Edits to a nanobody against a Cellulomonas Asp23/Gls24 protein

The target was an Asp23/Gls24 family envelope stress response protein from Cellulomonas, possibly a single domain of it: MSVPAWGVSTVRPSIALATDGPADPLLATASEVLRSHRFAVEHAAGTTTLLGRRTQWSNLLAQKLPMPVTARVDVTSAPAGRGCTLRLTVDRGKDELRAGRLVRTVVDDVVARLGAAGLPVDVGPWESGTPEP

Starting nanobody, numbered sequentially along the chain: QVQLVESGGGLVQAGGSLRLSCAASGADLSRYIGTWFRQAPGKEREFVAAVIWISGSTTYLPSVKGRFTISRDNAKNTVYLQMSSLKPEDTAVYYCGGVLFDPGDIDEESEYWGQGTQVTVSS

Computed backbone of the complex, before any changes:
Amino acid sequence: MSVPAWGVSTVRPSIALATDGPADPLLATASEVLRSHRFAVEHAAGTTTLLGRRTQWSNLLAQKLPMPVTARVDVTSAPAGRGCTLRLTVDRGKDELRAGRLVRTVVDDVVARLGAAGLPVDVGPWESGTPEP
Amino acid sequence: QVQLVESGGGLVQAGGSLRLSCAASGADLSRYIGTWFRQAPGKEREFVAAVIWISGSTTYLPSVKGRFTISRDNAKNTVYLQMSSLKPEDTAVYYCGGVLFDPGDIDEESEYWGQGTQVTVSS
Repeated sequence: MSVPAWGVSTVRPSIALATDGPADPLLATASEVLRSHRFAVEHAAGTTTLLGRRTQWSNLLAQKLPMPVTARVDVTSAPAGRGCTLRLTVDRGKDELRAGRLVRTVVDDVVARLGAAGLPVDVGPWESGTPEP
Repeated sequence: QVQLVESGGGLVQAGGSLRLSCAASGADLSRYIGTWFRQAPGKEREFVAAVIWISGSTTYLPSVKGRFTISRDNAKNTVYLQMSSLKPEDTAVYYCGGVLFDPGDIDEESEYWGQGTQVTVSS
């Protein structure tokens, strides 16, 4: 399954992956996938939040400034029976309303790896995300 | 693999000039972009300039455009940053960088960095 592109009005695109399964595999898989796509991943101890950062060097091919791409991953656990939700939020700077193919490939790869590990997820629509401090 | 060796930093008065050099070895230059970044104390690393090796196309941070020129020398596999009309605000550690693009996927690339060279512009 391939995740569709978000619309031009979507600000800080955000997507949710929901599962009945446990939280740890979601976070671990997201970390592995982000690193495999050359994001530098930071994980603050005692949190279920990852911050992935990478430069979009392909902007230089169009003589545009190489803007940072930030993917923030939050995993929240539901009370018993509803499992967990992984939410990935993209920040590409003020005028980048859609991530390139890279971010969608990251999400597709997370979904595929979780499915192969027996932890299928329900993929929500892209929504506008909130700013982070 | 790819190694970047930079030189040319120093102390200069405002209005002066410096040329930074970055010798690249081990790179497939057909897929190489030479870059310069800088970092002032307490600030994040900031893009300064880039040159696409094969085409010679350049990109500049707006605040340095017209004062700085990035270039490359095919014979020496070296990227230069000619800095003119220097201002105290240009004071920073300057890092040369290199980016190798995967020809089949422009979002798959490798980055390489030098150790940095100090540029100090006094008033």

All structures and outcomes here are a model's predictions, plausible but never measured.

Step 1. F101E/S110Y/E111G, all in CDR3, scored far below the starting design. Binder F101 had rested against target W57, S58 and L61, E111 had hydrogen-bonded to target W57, and S110 had only grazed target R38. The variant could not be placed reliably. A charge in place of the ring and no side chain at 111 probably left a largely hydrophobic patch poorly covered.

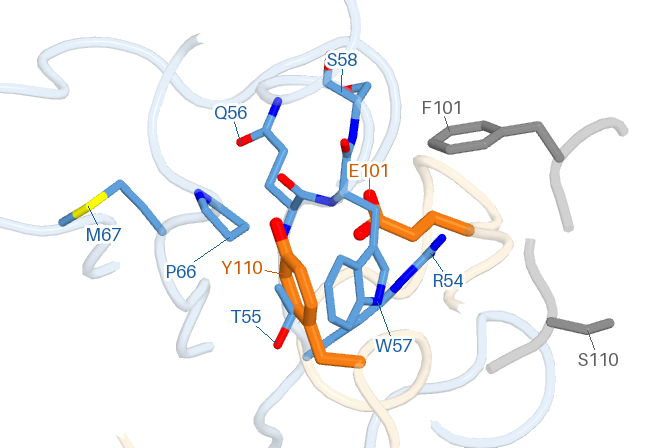
F101E and S110Y laid onto the earlier pose near target W57 and S58, with old side chains gray, new ones orange and target residues blue. Here and below, any dashes link polar atoms that lie close in one sampled model; the text follows the consensus of the predictions, so the two can differ.

Step 2. With E109D/S110N/E111I in CDR3, predicted binding was about unchanged, and the starting design remained the current lead. Binder D109 kept the glutamate's salt bridge to target R54, backbone hydrogen bond to R38 and contact with W57. N110 made no lasting contact. I111 still touched target W57 but could not hydrogen-bond to it, suggesting that this bond was dispensable.

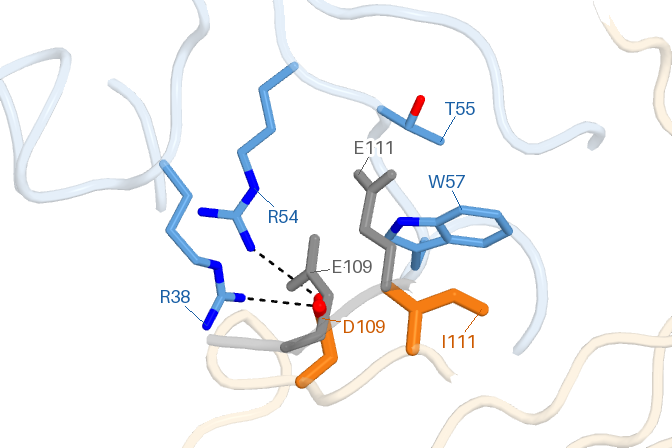
E109D and E111I beside target R38, R54 and W57.

Step 3. I33K/D107Y/S110D made predicted binding much weaker, and no dependable pose emerged. In CDR1, binder I33 had lain against target L60, an unpromising neighbor for a charged lysine. In CDR3, D107 had hydrogen-bonded to target S58 and, through its backbone, to R54, and tyrosine may have been too bulky there. The share due to S110D could not be separated.

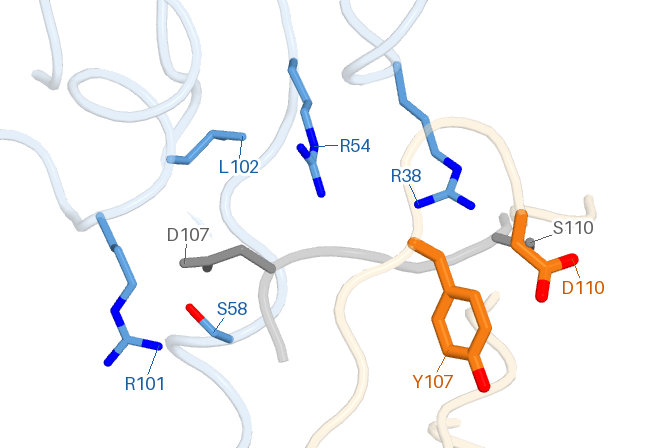
D107Y and S110D laid onto the earlier pose near target R38, R54, S58 and R101.

Step 4. S57G/T59Y/D107S also scored far below the current lead, with its position on the target uncertain. In CDR2, binder S57 had brushed target Q63, and T59 had sat against target L60 and Q63. A tyrosine could have crowded that spot, while serine at 107 gave up a negative charge near target R101.

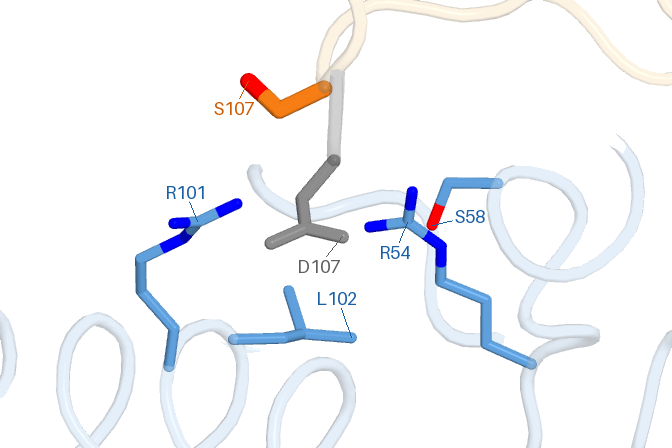
D107S with target R54, S58, R101 and L102.

Step 5. Predicted binding was weaker for T59L/V99F/E109Y. Binder L59 left target L60 for the Q63–L65 loop, and F99 in CDR3 touched target W57 as valine had. Y109 gained a hydrogen bond to target W57 but lost the salt bridge to R54. Binder A50 also parted from target L60, E108 lost its bridge to target R38, and E111 its bond to target W57. The larger side chains apparently disturbed more than they added.

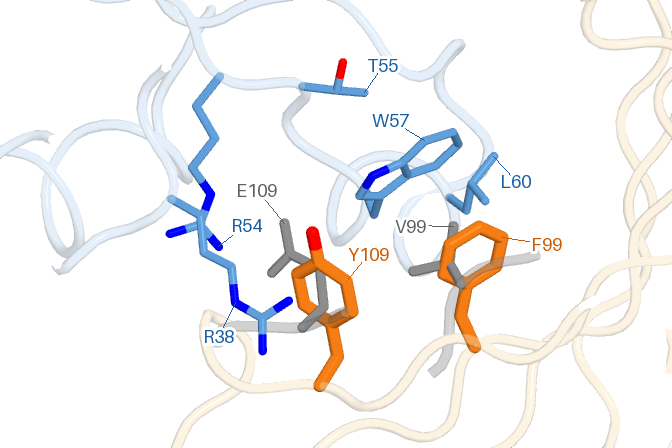
E109Y and V99F near target R38, R54, W57 and L60.

Step 6. I52Y/V99M/F101Q scored far below the current lead and gave no trustworthy pose. Binder I52 in CDR2 had contacted target L61, V99 had contacted W57, and F101 had spanned both. All sat on the same hydrophobic stretch of target helix, which polar glutamine probably covered less well than phenylalanine.

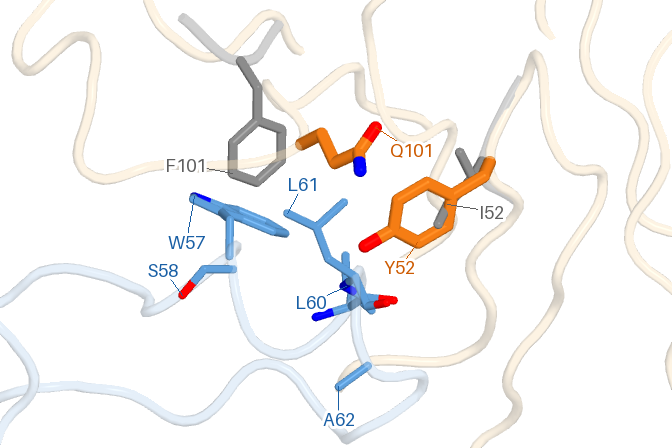
F101Q and I52Y laid onto the earlier pose near target W57, S58, L60 and L61.

Step 7. For I33Y/F101V/E109R, predicted binding was far weaker, and the model settled on no clear arrangement. Arginine at 109 replaced the acidic partner of target R54 with a like charge. Valine at 101 was probably too short to span target W57 and L61, and tyrosine added bulk where binder I33 had met target L60. Any of these could have contributed.

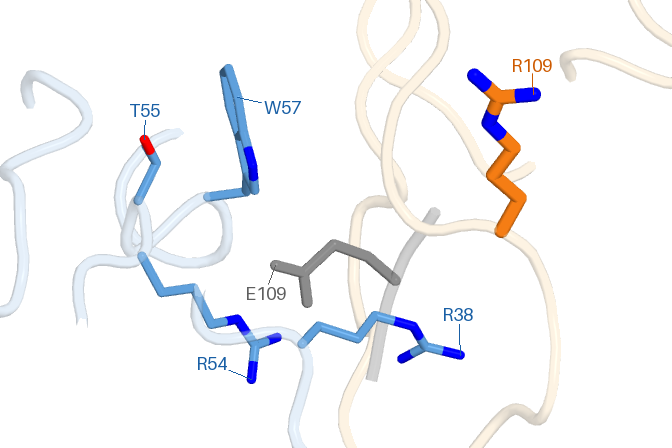
E109R laid onto the earlier pose near target R38, R54 and W57.

Step 8. V99I/I106K/E108H, all in CDR3, scored above the starting design and became the current lead. Binder I99 stayed on target W57, while K106 kept contact with target L61 but left S58. H108 preserved the hydrogen bond to target H37 and lay against H37 and R38. The salt bridge from 108 disappeared, but binder D102 now paired with target R38. Added contact without loss of charge pairing may explain the gain.

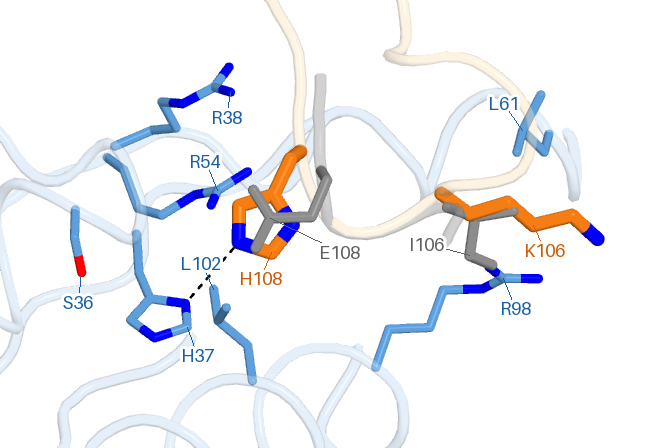
E108H and I106K near target H37, R38, L61 and R98.

Step 9. L100E/S110D/E111T, again in CDR3, made predicted binding stronger and was carried forward as the current lead. Binder D110 formed a salt bridge with target R38, which serine had hardly reached. T111 stayed against target W57 without the earlier hydrogen bond, and neither residue at 100 made a persistent contact. The new bridge was the likeliest cause, although S110D had not rescued the different combination in step 3.

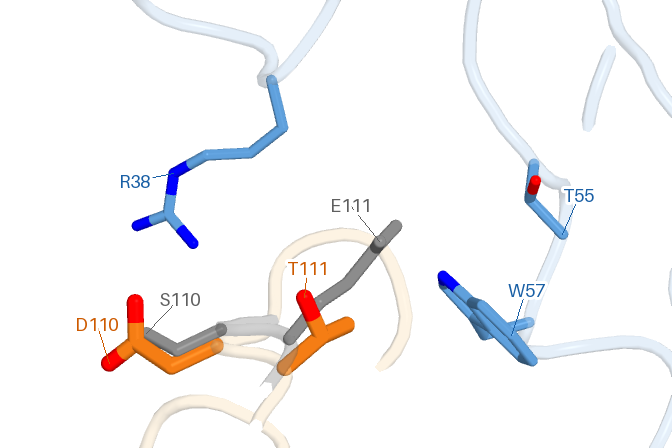
E111T and S110D beside target R38, T55 and W57.

Step 10. R31Y/K106I/H108D scored below the current lead. Position 31 in CDR1 stayed clear of the target, and the restored binder I106 regained target S58. D108 formed a salt bridge with target R38 but gave up target H37, and binder D102 lost its own bridge to R38. Binder S57 also lost the hydrogen bond it made to target Q63 in the current lead. Another acid may simply have competed for the same arginine.

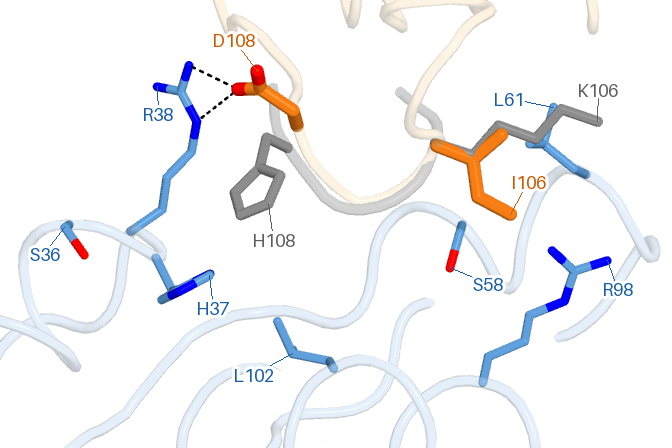
K106I and H108D near target H37, R38, S58 and L61.

Step 11. T59Y/D102Y/T111Y left predicted binding much weaker, with no credible pose. Tyrosines replaced compact binder residues that had met target L60 and Q63 (T59), R38 (D102) and W57 (T111). Crowding and removal of the charge at 102 were both plausible causes. T59Y had fared similarly in step 4, also alongside other edits.

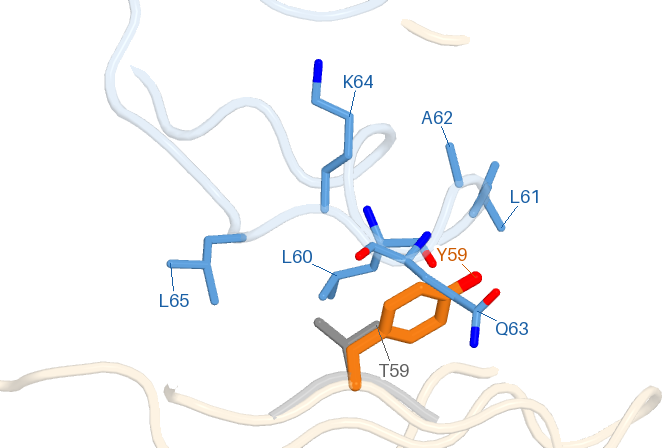
T59Y laid onto the earlier pose near target L60, Q63, K64 and L65.

Step 12. S57E/F101M/D110S scored far below the current lead. Binder M101 reached only target S58, losing W57 and L61, so a flexible hydrophobic chain seemed a poor substitute for the ring. S110 could not keep the salt bridge to target R38, and binder D102 lost its bridge too. Binder E57 touched target Q63 without the serine's hydrogen bond.

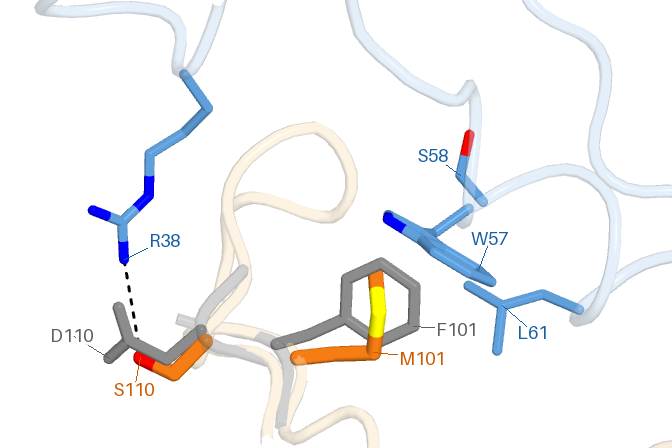
F101M and D110S near target R38, W57, S58 and L61.

Step 13. Predicted binding was far weaker with I52V/K106R/T111P. Binder V52 and R106 still touched target L61, and P111 still touched W57, so the edited residues' contacts did not explain the drop. Elsewhere, binder D102 lost its bridge to target R38, H108 its hydrogen bond to target H37, and framework P62 its contact with target L65. Proline's rigid backbone or the larger arginine may have shifted CDR3.

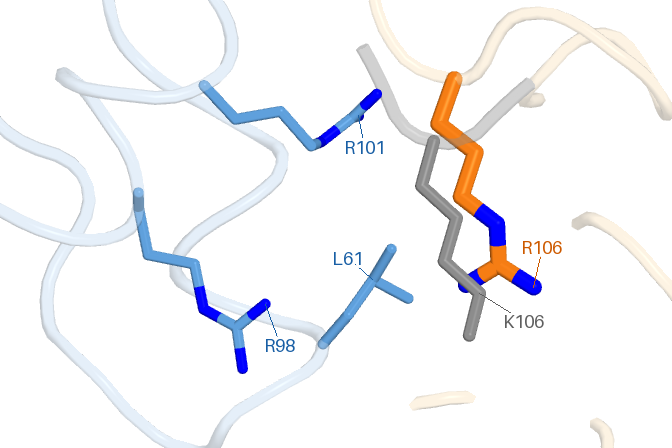
K106R with target L61, R98 and R101.

Step 14. S57L/K106R/D110W likewise scored far below the current lead. Binder L57 touched target Q63 without hydrogen-bonding, and R106 stayed on target L61. W110 lay against target R38, but the salt bridges from both 110 and binder D102 were gone. As in step 12, this suggested that R38 was best served by acids at these positions, though the recurring K106R was also a suspect.

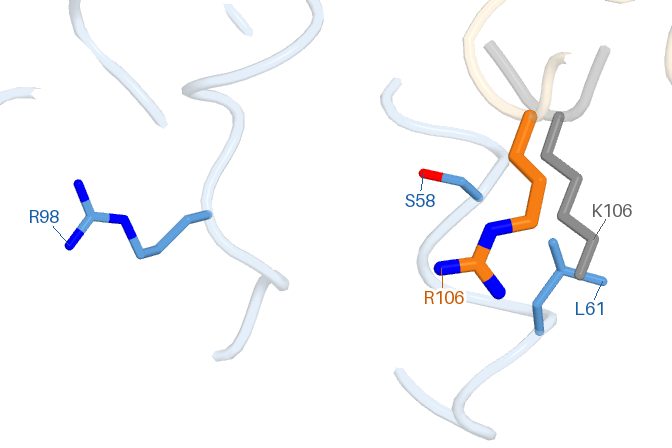
K106R with target S58, L61 and R98.

Step 15. T59S/K106F/D107E gave weaker predicted binding. In the current lead, binder D107 formed salt bridges with target R98 and R101. E107 lost these and hydrogen-bonded to target Q56, keeping the backbone bond to R54, so side-chain length seemed to matter as well as charge. Binder S59, lacking threonine's methyl group, only skimmed target L60 and Q63, and binder S57 lost its bond to Q63. F106 merely kept the contact with target L61.

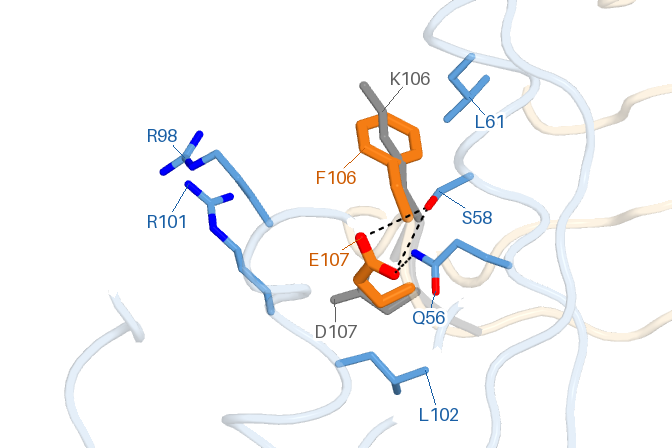
D107E and K106F near target Q56, L61, R98 and R101.

Step 16. The variant F101K/D102P/K106I scored far below the current lead. None of the new residues held a contact, where their predecessors had covered target W57, S58, L61 and R38. Binder D107 also lost target R101, and H108 no longer lay against target R38. Isoleucine at 106 had reached the target in other designs, so the lysine or proline probably displaced this part of CDR3.

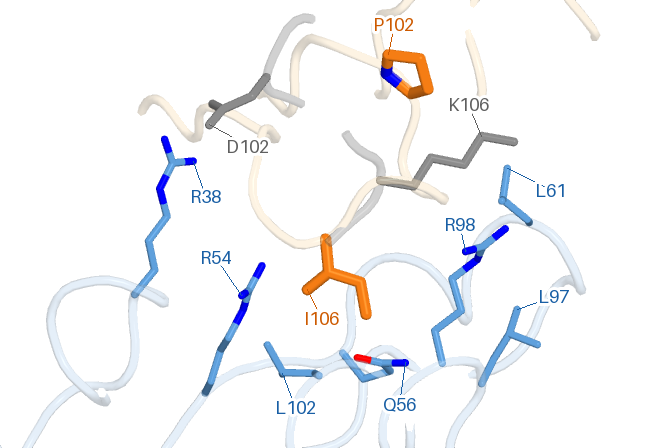
K106I and D102P near target R38, L61, R98 and L102.

Step 17. I52L/D102N/D107T made predicted binding much weaker. Binder L52 still met target L61, but N102, close to aspartate in shape yet uncharged, no longer engaged target R38. T107 kept the backbone bond to target R54 and touched L102, without the bridges to R98 and R101. Binder S57 also lost its hydrogen bond to target Q63. Removing acids that faced arginines was the most likely explanation.

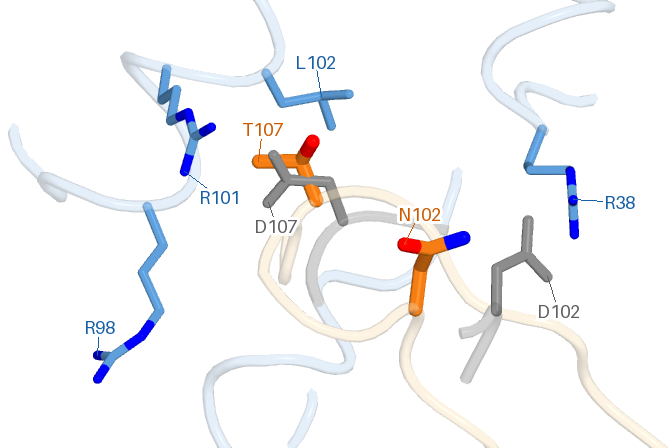
D107T and D102N near target R38, R98, R101 and L102.

The best design was that of step 9, carrying V99I/L100E/I106K/E108H/S110D/E111T. It scored far above the starting design, and its predicted interface was moderately confident: QVQLVESGGGLVQAGGSLRLSCAASGADLSRYIGTWFRQAPGKEREFVAAVIWISGSTTYLPSVKGRFTISRDNAKNTVYLQMSSLKPEDTAVYYCGGIEFDPGDKDHEDTYWGQGTQVTVSS

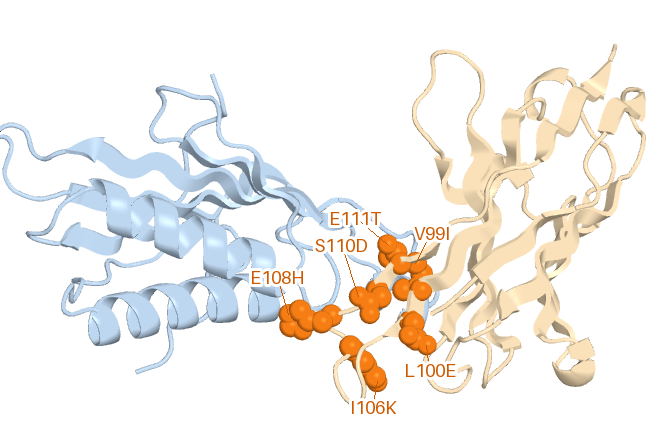
The final complex, with the target pale blue, the binder pale orange and side chains that differ from the start as orange spheres.

Because edits always came in groups, preferences at single positions remain inferences. The predictions favored close hydrophobic cover of target W57, L60 and L61. Binder F37, I99, T111 and W113 surrounded W57; I33, F47, A50 and T59 met L60; and I52 and K106 met L61. Phenylalanine at binder 101 spanned W57 and L61, and every variant that replaced it scored far lower. Beside this patch, small hydroxyl-bearing residues at binder 57 and 59 suited target Q63.

The predictions also favored well-placed CDR3 acids facing the target's arginines: aspartates at 102 and 110 for R38, aspartate at 107 for R98 and R101, and glutamate or probably aspartate at 109 for R54. Histidine at binder 108 suited target H37 and R38, and designs carrying it had D102 paired with R38 when they scored best. The changes to avoid, as modelled, were removing those acids, lengthening D107, putting arginine at 106, proline at 102 or 111, or tyrosine at 33, 52, 59 or 111.